# Shaping a nanobody against archaeal ribosomal protein uS8

Target, the archaeal small ribosomal subunit protein uS8: MQFDPLSDAFVRIFNAEQAGHYEVTVSPASKLLGNMLSIMQVSGYVGEYQQVEDGRGGSFRVELIGAINRCGVIKPRHSVRRTDFDKWESRYLPAQDFGLLILTTNQGIMNHHDAKKERVGGRLLAYIF

Starting nanobody: QVQLQESGGGLVQPGGSLRLSCAASGRTSSTDIMSWFRQAPGKEREFVAVAGRRGGITFYADSVQGRFTVSRDDAKNTVYLQMNSLKPEDTAVYYCAISVPDDDGELKPYWGQGTQVTVSS

Predicted structure:
């Protein structure tokens, strides 16, 4: 059993989307996962999501809208310099301008388009397209 | 391992149409990413289109948006590229690709042999 909650959450999201389900519940409802879901929602990959109280840790109930071709975590969390995004895009995304890399930076969790604009690097967390 | 076979290329006049096909055989999955690339003489291989899996987002390069339509038939493991309103700058070898993520999510493409499309008077 893997003990990586973020990886488990992304696997559950992908499997549910692949199966054609309209929603999925992922846990625990960490701040990291919530920030990543917000990025995915704003970019049109998922619908509404709500934190569901379960007495401990919480869960996110995430609306699935059929927009995800694939998603997953990136291991290891590669360091990305602010000038090297094109290299990492080509490894994880099928085309320029299609899909997102999500990374942690010293300015917070953001997608790679925003990281380019802010001219910051960071560590890769996940891909979605 | 995956084997890809493109077909449907040829010579066509400007404004004409062609339909390319790419059949995949071997170990494939409906979640694999199937796409089209092209390479004009003296240029790097460039992206053309990616066929979204069931309901997933389909995406086109700006240069072909509105003129090309990609589709897939998962039952036949085949992806199609309908090319309309062809221009001389569309002249290239068109490659089908199937991209398979490894355990770390890095995409590993498998390429077909390519099919020549020539748009000329």
């Amino acid at each position: 059993m893997q003990f990586d909650p973020l990886s488990d959450a992304f696997v559950r999201i992908f499997n549910a989307e692949q199966a054609g389900h309209y929603e999925v519940t992922v846990s625990p409802a960490s701040k990291l996962l919530g920030n990543m879901l917000s990025i995915m929602q704003v970019s049109g990959y998922v619908g509404e999501y709500q934190q569901v109280e379960d007495g401990r840790g919480g869960s996110f109930r995430v609306e699935l809208i059929g927009a995800i071709n694939r998603c997953g975590v990136i291991k290891p969390r590669h360091s990305v310099r602010r000038t090297d995004f094109d290299k990492w895009e080509s490894r994880y995304l099928p085309a320029q301008d299609f899909g997102l890399l999500i990374l942690t930076t010293n300015q917070g969790i953001m997608n790679h388009h925003d990281a380019k604009k802010e001219r910051v690097g960071g560590r890769l967390l996940a891909y979605i397209f | 391992q995956v084997q890809l076979q493109e077909s449907g290329g040829g010579l066509v006049q400007p404004g004409g149409s062609l339909r390319l096909s790419c059949a995949a055989s071997g170990r494939t999955s409906s979640t694999d990413i199937m796409s089209w690339f092209r390479q004009a003489p003296g240029k790097e291989r460039e992206f053309v289109a990616v066929a979204g899996r069931r309901g997933g987002i389909t995406f086109y390069a700006d240069s072909v948006q509105g003129r090309f339509t990609v589709s897939r038939d998962d039952a036949k493991n085949t992806v199609y590229l309908q090319m309309n309103s062809l221009k001389p700058e569309d002249t290239a070898v068109y490659y089908c690709a199937i991209s398979v993520p490894d355990d770390d999510g890095e995409l590993k493409p498998y390429w077909g042999q390519g099919t020549q499309v020539t748009v000329s008077s």

The target site combines a largely nonpolar patch, including Tyr92, Leu93, Pro94, Phe98 and Phe129, with polar residues such as Gln18, Asn69 and Arg70. All structures and outcomes here come from computation, not from laboratory measurement. Substitutions always refer to the binder, which is numbered sequentially rather than by an antibody scheme.

## 1. D32W+I33F+E106D

Binder Ile33 rests on target Pro94 and Phe129, and Glu106 on target Arg91 and Tyr92; Asp32 has no steady partner. The variant is predicted to bind much worse. It has no reliable modelled placement, perhaps because two new aromatic side chains crowd CDR1.

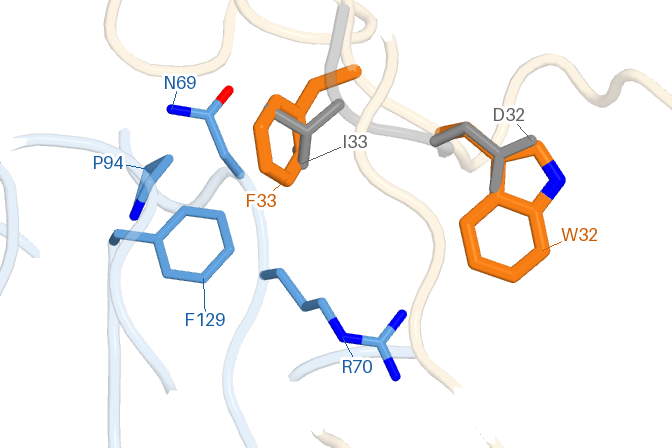
I33F and D32W, with old side chains gray, new ones orange, and target Asn69, Arg70, Pro94 and Phe129 blue. Each close-up shows one of several predicted models, with close polar atoms joined by dashes; some don't hold up in repeat predictions, and the text doesn't count them.

## 2. T31L+G55L+L107I

Binder Thr31 and Gly55 only graze the target. Leu107 shares a backbone hydrogen bond with target Arg91 and lies against the nonpolar patch. The computed outcome is a strongly destabilized complex. Its geometry is uncertain; isoleucine's earlier branching may fit poorly, though either new leucine could be responsible.

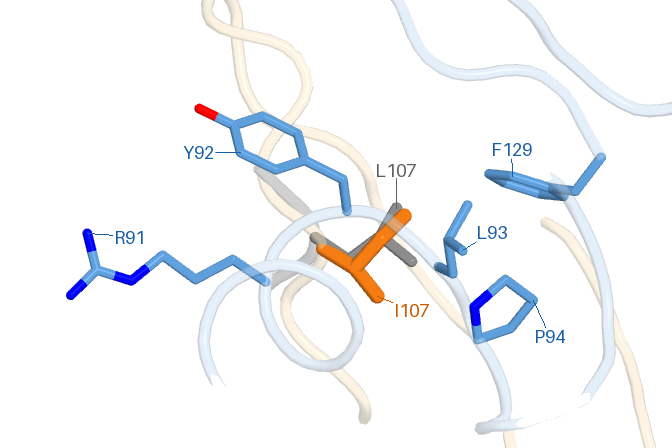
L107I with target Arg91, Tyr92, Leu93, Pro94 and Phe129.

## 3. I33N+D104E

Binder Ile33 meets target Pro94 and Phe129, while Asp104 brushes target Val73, Lys75 and Tyr92. These substitutions seem to diminish predicted affinity sharply. No dependable arrangement emerges, and a polar amide plausibly suits those two nonpolar rings poorly.

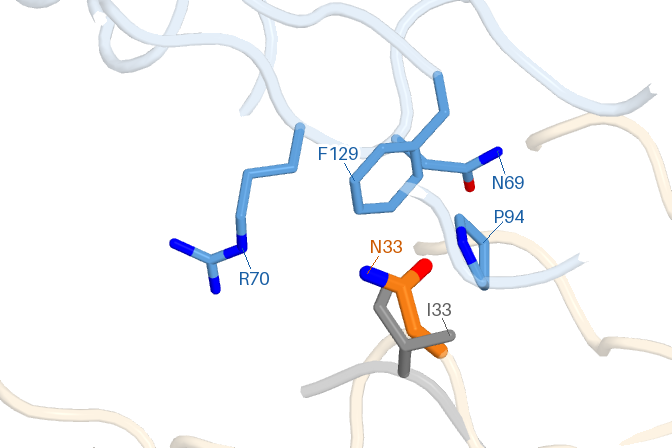
I33N, overlaid on the earlier design's pose, with target Asn69, Pro94 and Phe129.

## 4. T31D+S99D+P109K

Binder Thr31 lightly touches target Phe14, Gln18 and Arg70; Ser99 and Pro109 make no lasting contact. Relative to the best design so far, predicted affinity is raised.

Asp31 now hydrogen-bonds to target Gln18, Asp99 rests on target Pro94, and Lys109 hydrogen-bonds to that proline's backbone. These added contacts probably explain the gain, although their shares cannot be separated. All three substitutions carry forward.

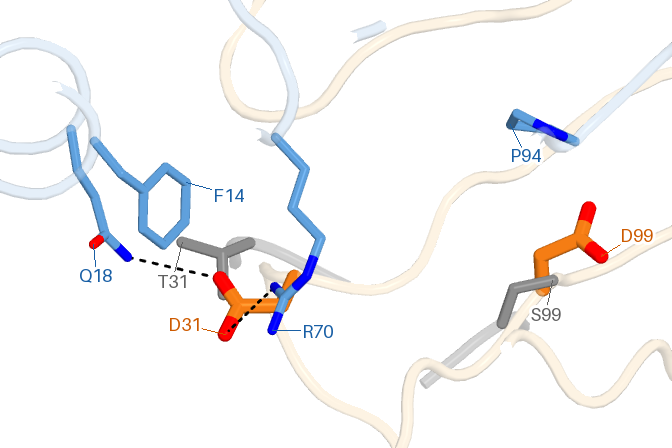
T31D and S99D with target Phe14, Gln18, Arg70 and Pro94.

## 5. R53Q+R54S

In CDR2, Arg53 lies against target Asn69 and hydrogen-bonds to it through its own backbone; Arg54 bonds to the backbone of target Gln18. Were the binder to take on this pair, the expected result would be a large loss of binding. The binder's placement becomes unreliable, possibly because shorter, neutral side chains cannot replace the arginines' reach.

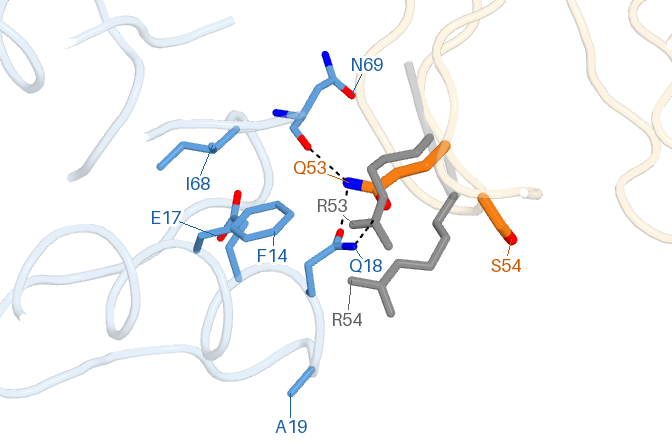
R53Q+R54S with target Glu17, Gln18, Ile68 and Asn69.

## 6. I33V+D102G+K109L

Binder Ile33 and Lys109 both engage target Pro94, and Asp102 skims target Arg70. The variant's modelled grip is far looser than before.

Val33 touches target Asn69 instead of Pro94 and Phe129, while Gly102 and Leu109 lack steady partners. Binder Asp99 trades target Pro94 for a salt bridge with target Arg70, and binder Leu107 loses target Leu93. This retreat from the nonpolar patch likely outweighs the new charge pair.

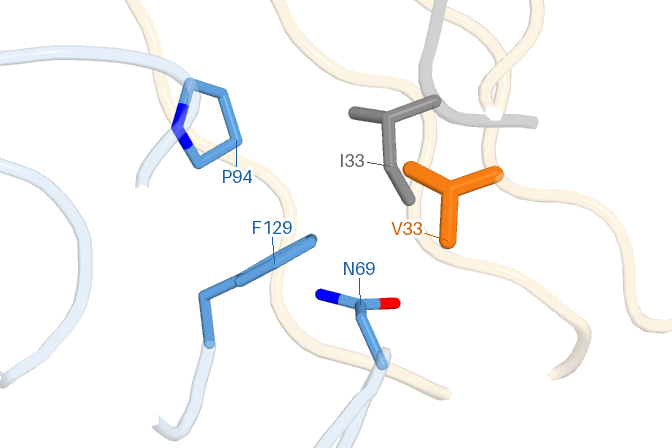
I33V with target Asn69, Pro94 and Phe129.

## 7. I33M+F59R+K109F

Binder Ile33 and Lys109 contact target Pro94, and Phe59 leans on target Asp97 and Phe98. The variant binds much worse, according to the prediction. Its contacts cannot be assigned with confidence, but losing both the ring at 59 and the hydrogen-bonding amine at 109 may be costly.

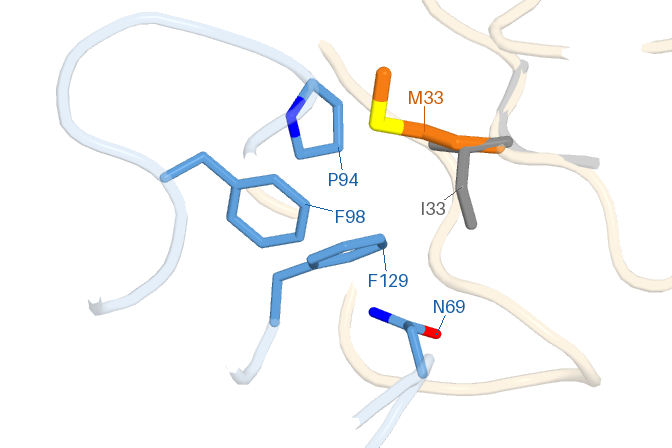
I33M, overlaid on the earlier design's pose, with target Asn69, Pro94, Phe98 and Phe129.

## 8. V50I+G52S+K109Y

Binder Val50 sits on target Phe98, Gly52 grazes target Asn69, and Lys109 bonds to the target's Pro94 backbone. In the computed outcome, the complex is greatly destabilized.

Ile50 additionally reaches target Pro94, Ser52 remains marginal, and Tyr109 lacks the hydrogen bond. Binder Asp99 gains a salt bridge to target Arg70, but binder Ile33 loses target Pro94 and Phe129, and binder Arg53 its backbone bond to target Asn69. The larger Ile50 may displace Ile33.

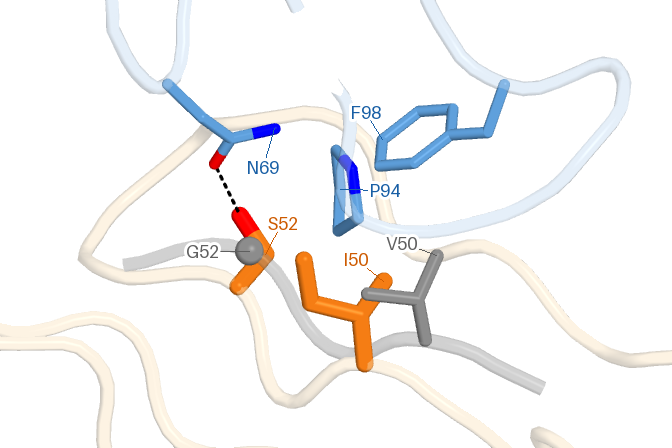
V50I and G52S with target Asn69, Pro94 and Phe98.

## 9. I33V+G56A

Binder Ile33 covers target Pro94 and Phe129, while Gly56 at this stage only brushes target Gly66 and Asn69. The pair seems to enhance predicted affinity.

Val33 keeps both partners and adds target Asn69; Ala56 has no steady contact. Binder Arg53 gains a hydrogen bond to the target's Glu17 backbone, while binder Ile57 leaves target Tyr45. Valine also appears in design 6, so its effect likely depends on the accompanying substitutions. Both changes are kept.

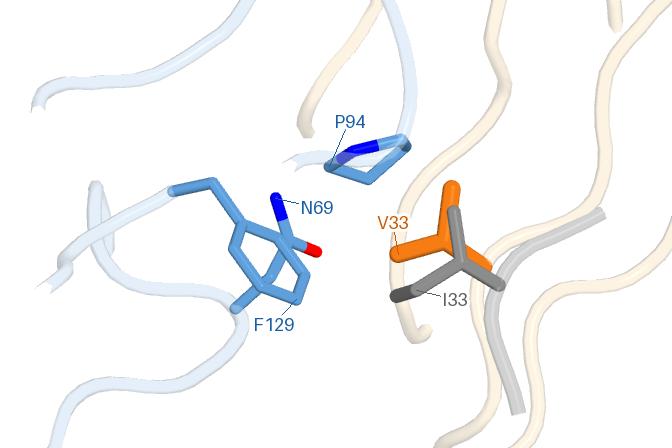
I33V with target Asn69, Pro94 and Phe129.

## 10. F59H+P101T

Consider binder Phe59, against target Asp97 and Phe98, and binder Pro101, against target Arg70. With both replaced, computed affinity falls far below that of the best design so far. His59 retains only target Phe98, and Thr101 still meets target Arg70. This small contact change hardly explains the drop, though losing proline might loosen CDR3.

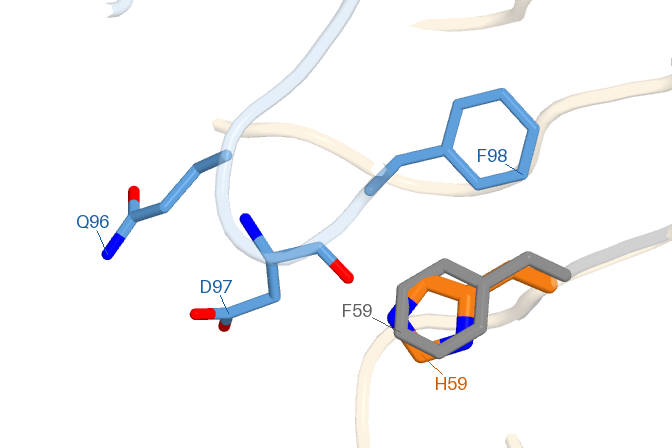
F59H with target Gln96, Asp97 and Phe98.

## 11. V33L+G105F

Binder Val33 touches target Asn69, Pro94 and Phe129; Gly105 skims target Arg91, Tyr92 and Tyr127. Were the binder to adopt these substitutions, predicted binding would suffer severely.

Leu33 adds target Phe98, and Phe105 settles on target Tyr127. However, binder Ile57 loses target Phe98 and binder Glu106 loses target Arg91, suggesting that the added bulk pushes neighbours aside.

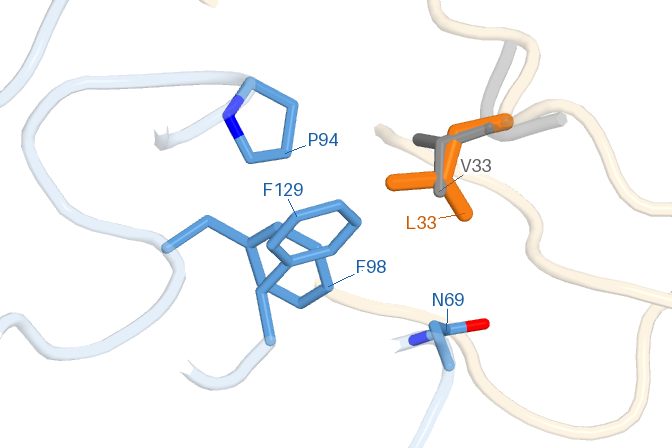
V33L with target Asn69, Pro94, Phe98 and Phe129.

## 12. R53Q+R54Q

Binder Arg53 now hydrogen-bonds with target Glu17, Gln18 and Asn69, whereas Arg54 has no regular partner. The variant's predicted grip is much looser than before. No trustworthy placement results. The better-connected Arg53 is the likelier cause, although it is not changed alone.

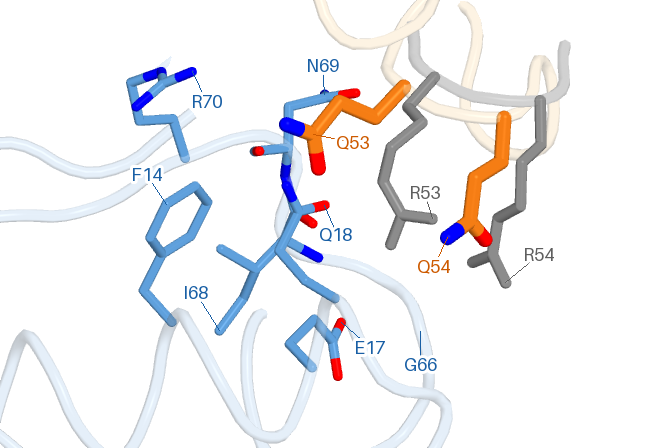
R53Q+R54Q, overlaid on the earlier design's pose, with target Glu17, Gln18 and Asn69.

## 13. F59Y+K109R

Binder Phe59 contacts target Asp97 and Phe98, and Lys109 bonds to the target's Pro94 backbone. The variant is expected to bind worse.

Both replacements preserve those contacts. Elsewhere, binder Ala56 and Ile57 gain contacts, while binder Arg53 loses its bond to target Glu17 and binder Glu106 leaves target Arg91. These mixed shifts offer no clear explanation.

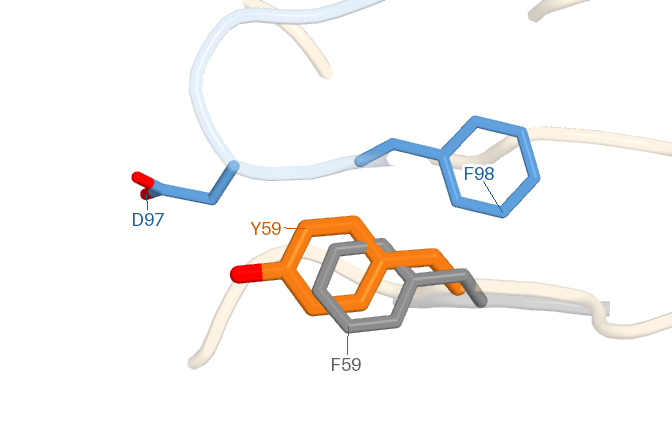
F59Y with target Asp97 and Phe98.

## 14. D32E+R53G+P101V

Binder Asp32 grazes target Arg70, Pro101 rests on it, and Arg53 bonds with target Glu17, Gln18 and Asn69. The predicted outcome is a far less stable complex. Its arrangement is unresolved; removing the whole side chain at 53 plausibly costs a polar anchor.

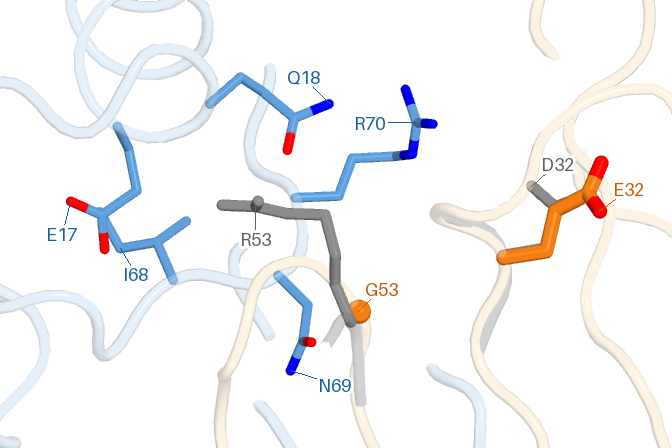
R53G and D32E, overlaid on the earlier design's pose, with target Glu17, Gln18, Asn69 and Arg70.

## 15. V50W+I57V

Binder Val50 and Ile57 share target Phe98, and Ile57 also meets target Ala67 and Ile68. The pair seems to diminish computed affinity greatly.

Trp50 lies on target Asn69, Pro94 and Phe129, while Val57 keeps only target Ala67. Binder Val33 loses target Pro94, and binder Phe59 loses target Asp97. Tryptophan probably intrudes on Val33's space, and neither replacement holds target Phe98.

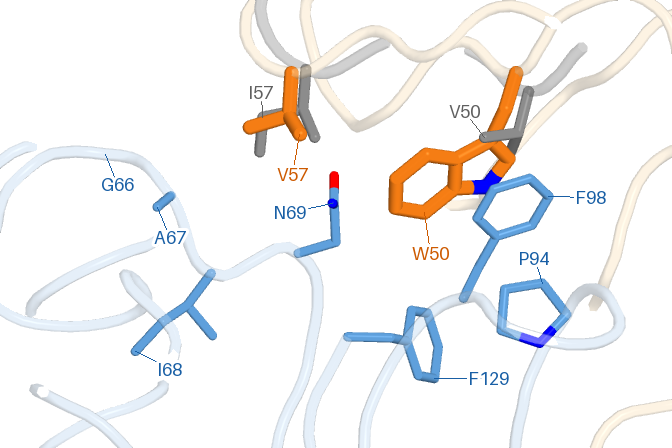
V50W+I57V with target Ala67, Ile68, Asn69, Pro94, Phe98 and Phe129.

## 16. V50P+E106I

Binder Val50 rests on target Phe98, and Glu106 on target Arg91 and Tyr92. Relative to the best design so far, modelled affinity is raised.

Pro50 keeps target Phe98, and Ile106 keeps only target Tyr92. Binder Phe47 takes over from binder Phe59 on target Phe98, binder Arg53 settles against target Glu17, and binder Ala56 forms a backbone hydrogen bond with target Gly66. Compact proline may let CDR2 seat better, and isoleucine may suit the tyrosine ring. Both substitutions stay.

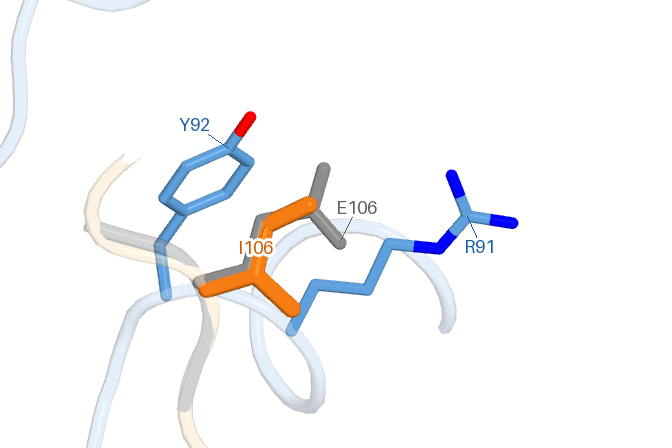
E106I with target Arg91 and Tyr92.

## What this target wants from a binder

Design 16 is the overall best, carrying T31D+I33V+V50P+G56A+S99D+E106I+P109K. It is predicted to bind far better than the starting nanobody, with a confidently modelled interface.

Final sequence: QVQLQESGGGLVQPGGSLRLSCAASGRTSSDDVMSWFRQAPGKEREFVAPAGRRGAITFYADSVQGRFTVSRDDAKNTVYLQMNSLKPEDTAVYYCAIDVPDDDGILKKYWGQGTQVTVSS

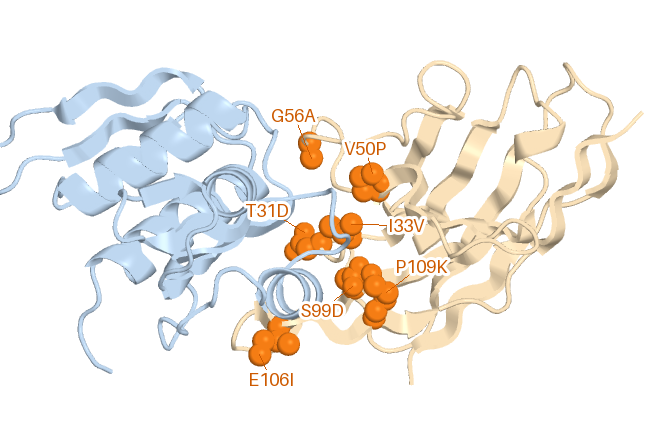
The final complex, with the target pale blue, the binder pale orange, and side chains that differ from the start as orange spheres.

The predictions favor compact nonpolar side chains at the centre: binder Val33 on target Pro94 and Phe129, and binder Pro50 on target Phe98. Binder Phe47, Ile57, Ile106 and Leu107 extend this nonpolar cover, while binder Phe59 and Pro101 rest on target Asp97 and Arg70, respectively.

Around that core, they favor hydrogen-bonding side chains: binder Arg53 reaching the backbone of target Glu17 and Ile68, binder Asp31 meeting target Gln18, and binder Lys109 holding the backbone of target Pro94, a residue that binder Asp99 also touches.

They disfavor designs that put leucine, methionine, phenylalanine or asparagine at binder position 33, enlarge position 50, or replace Arg53, Phe59 or Lys109. Because every design changes several residues at once, these preferences remain inferences about combinations.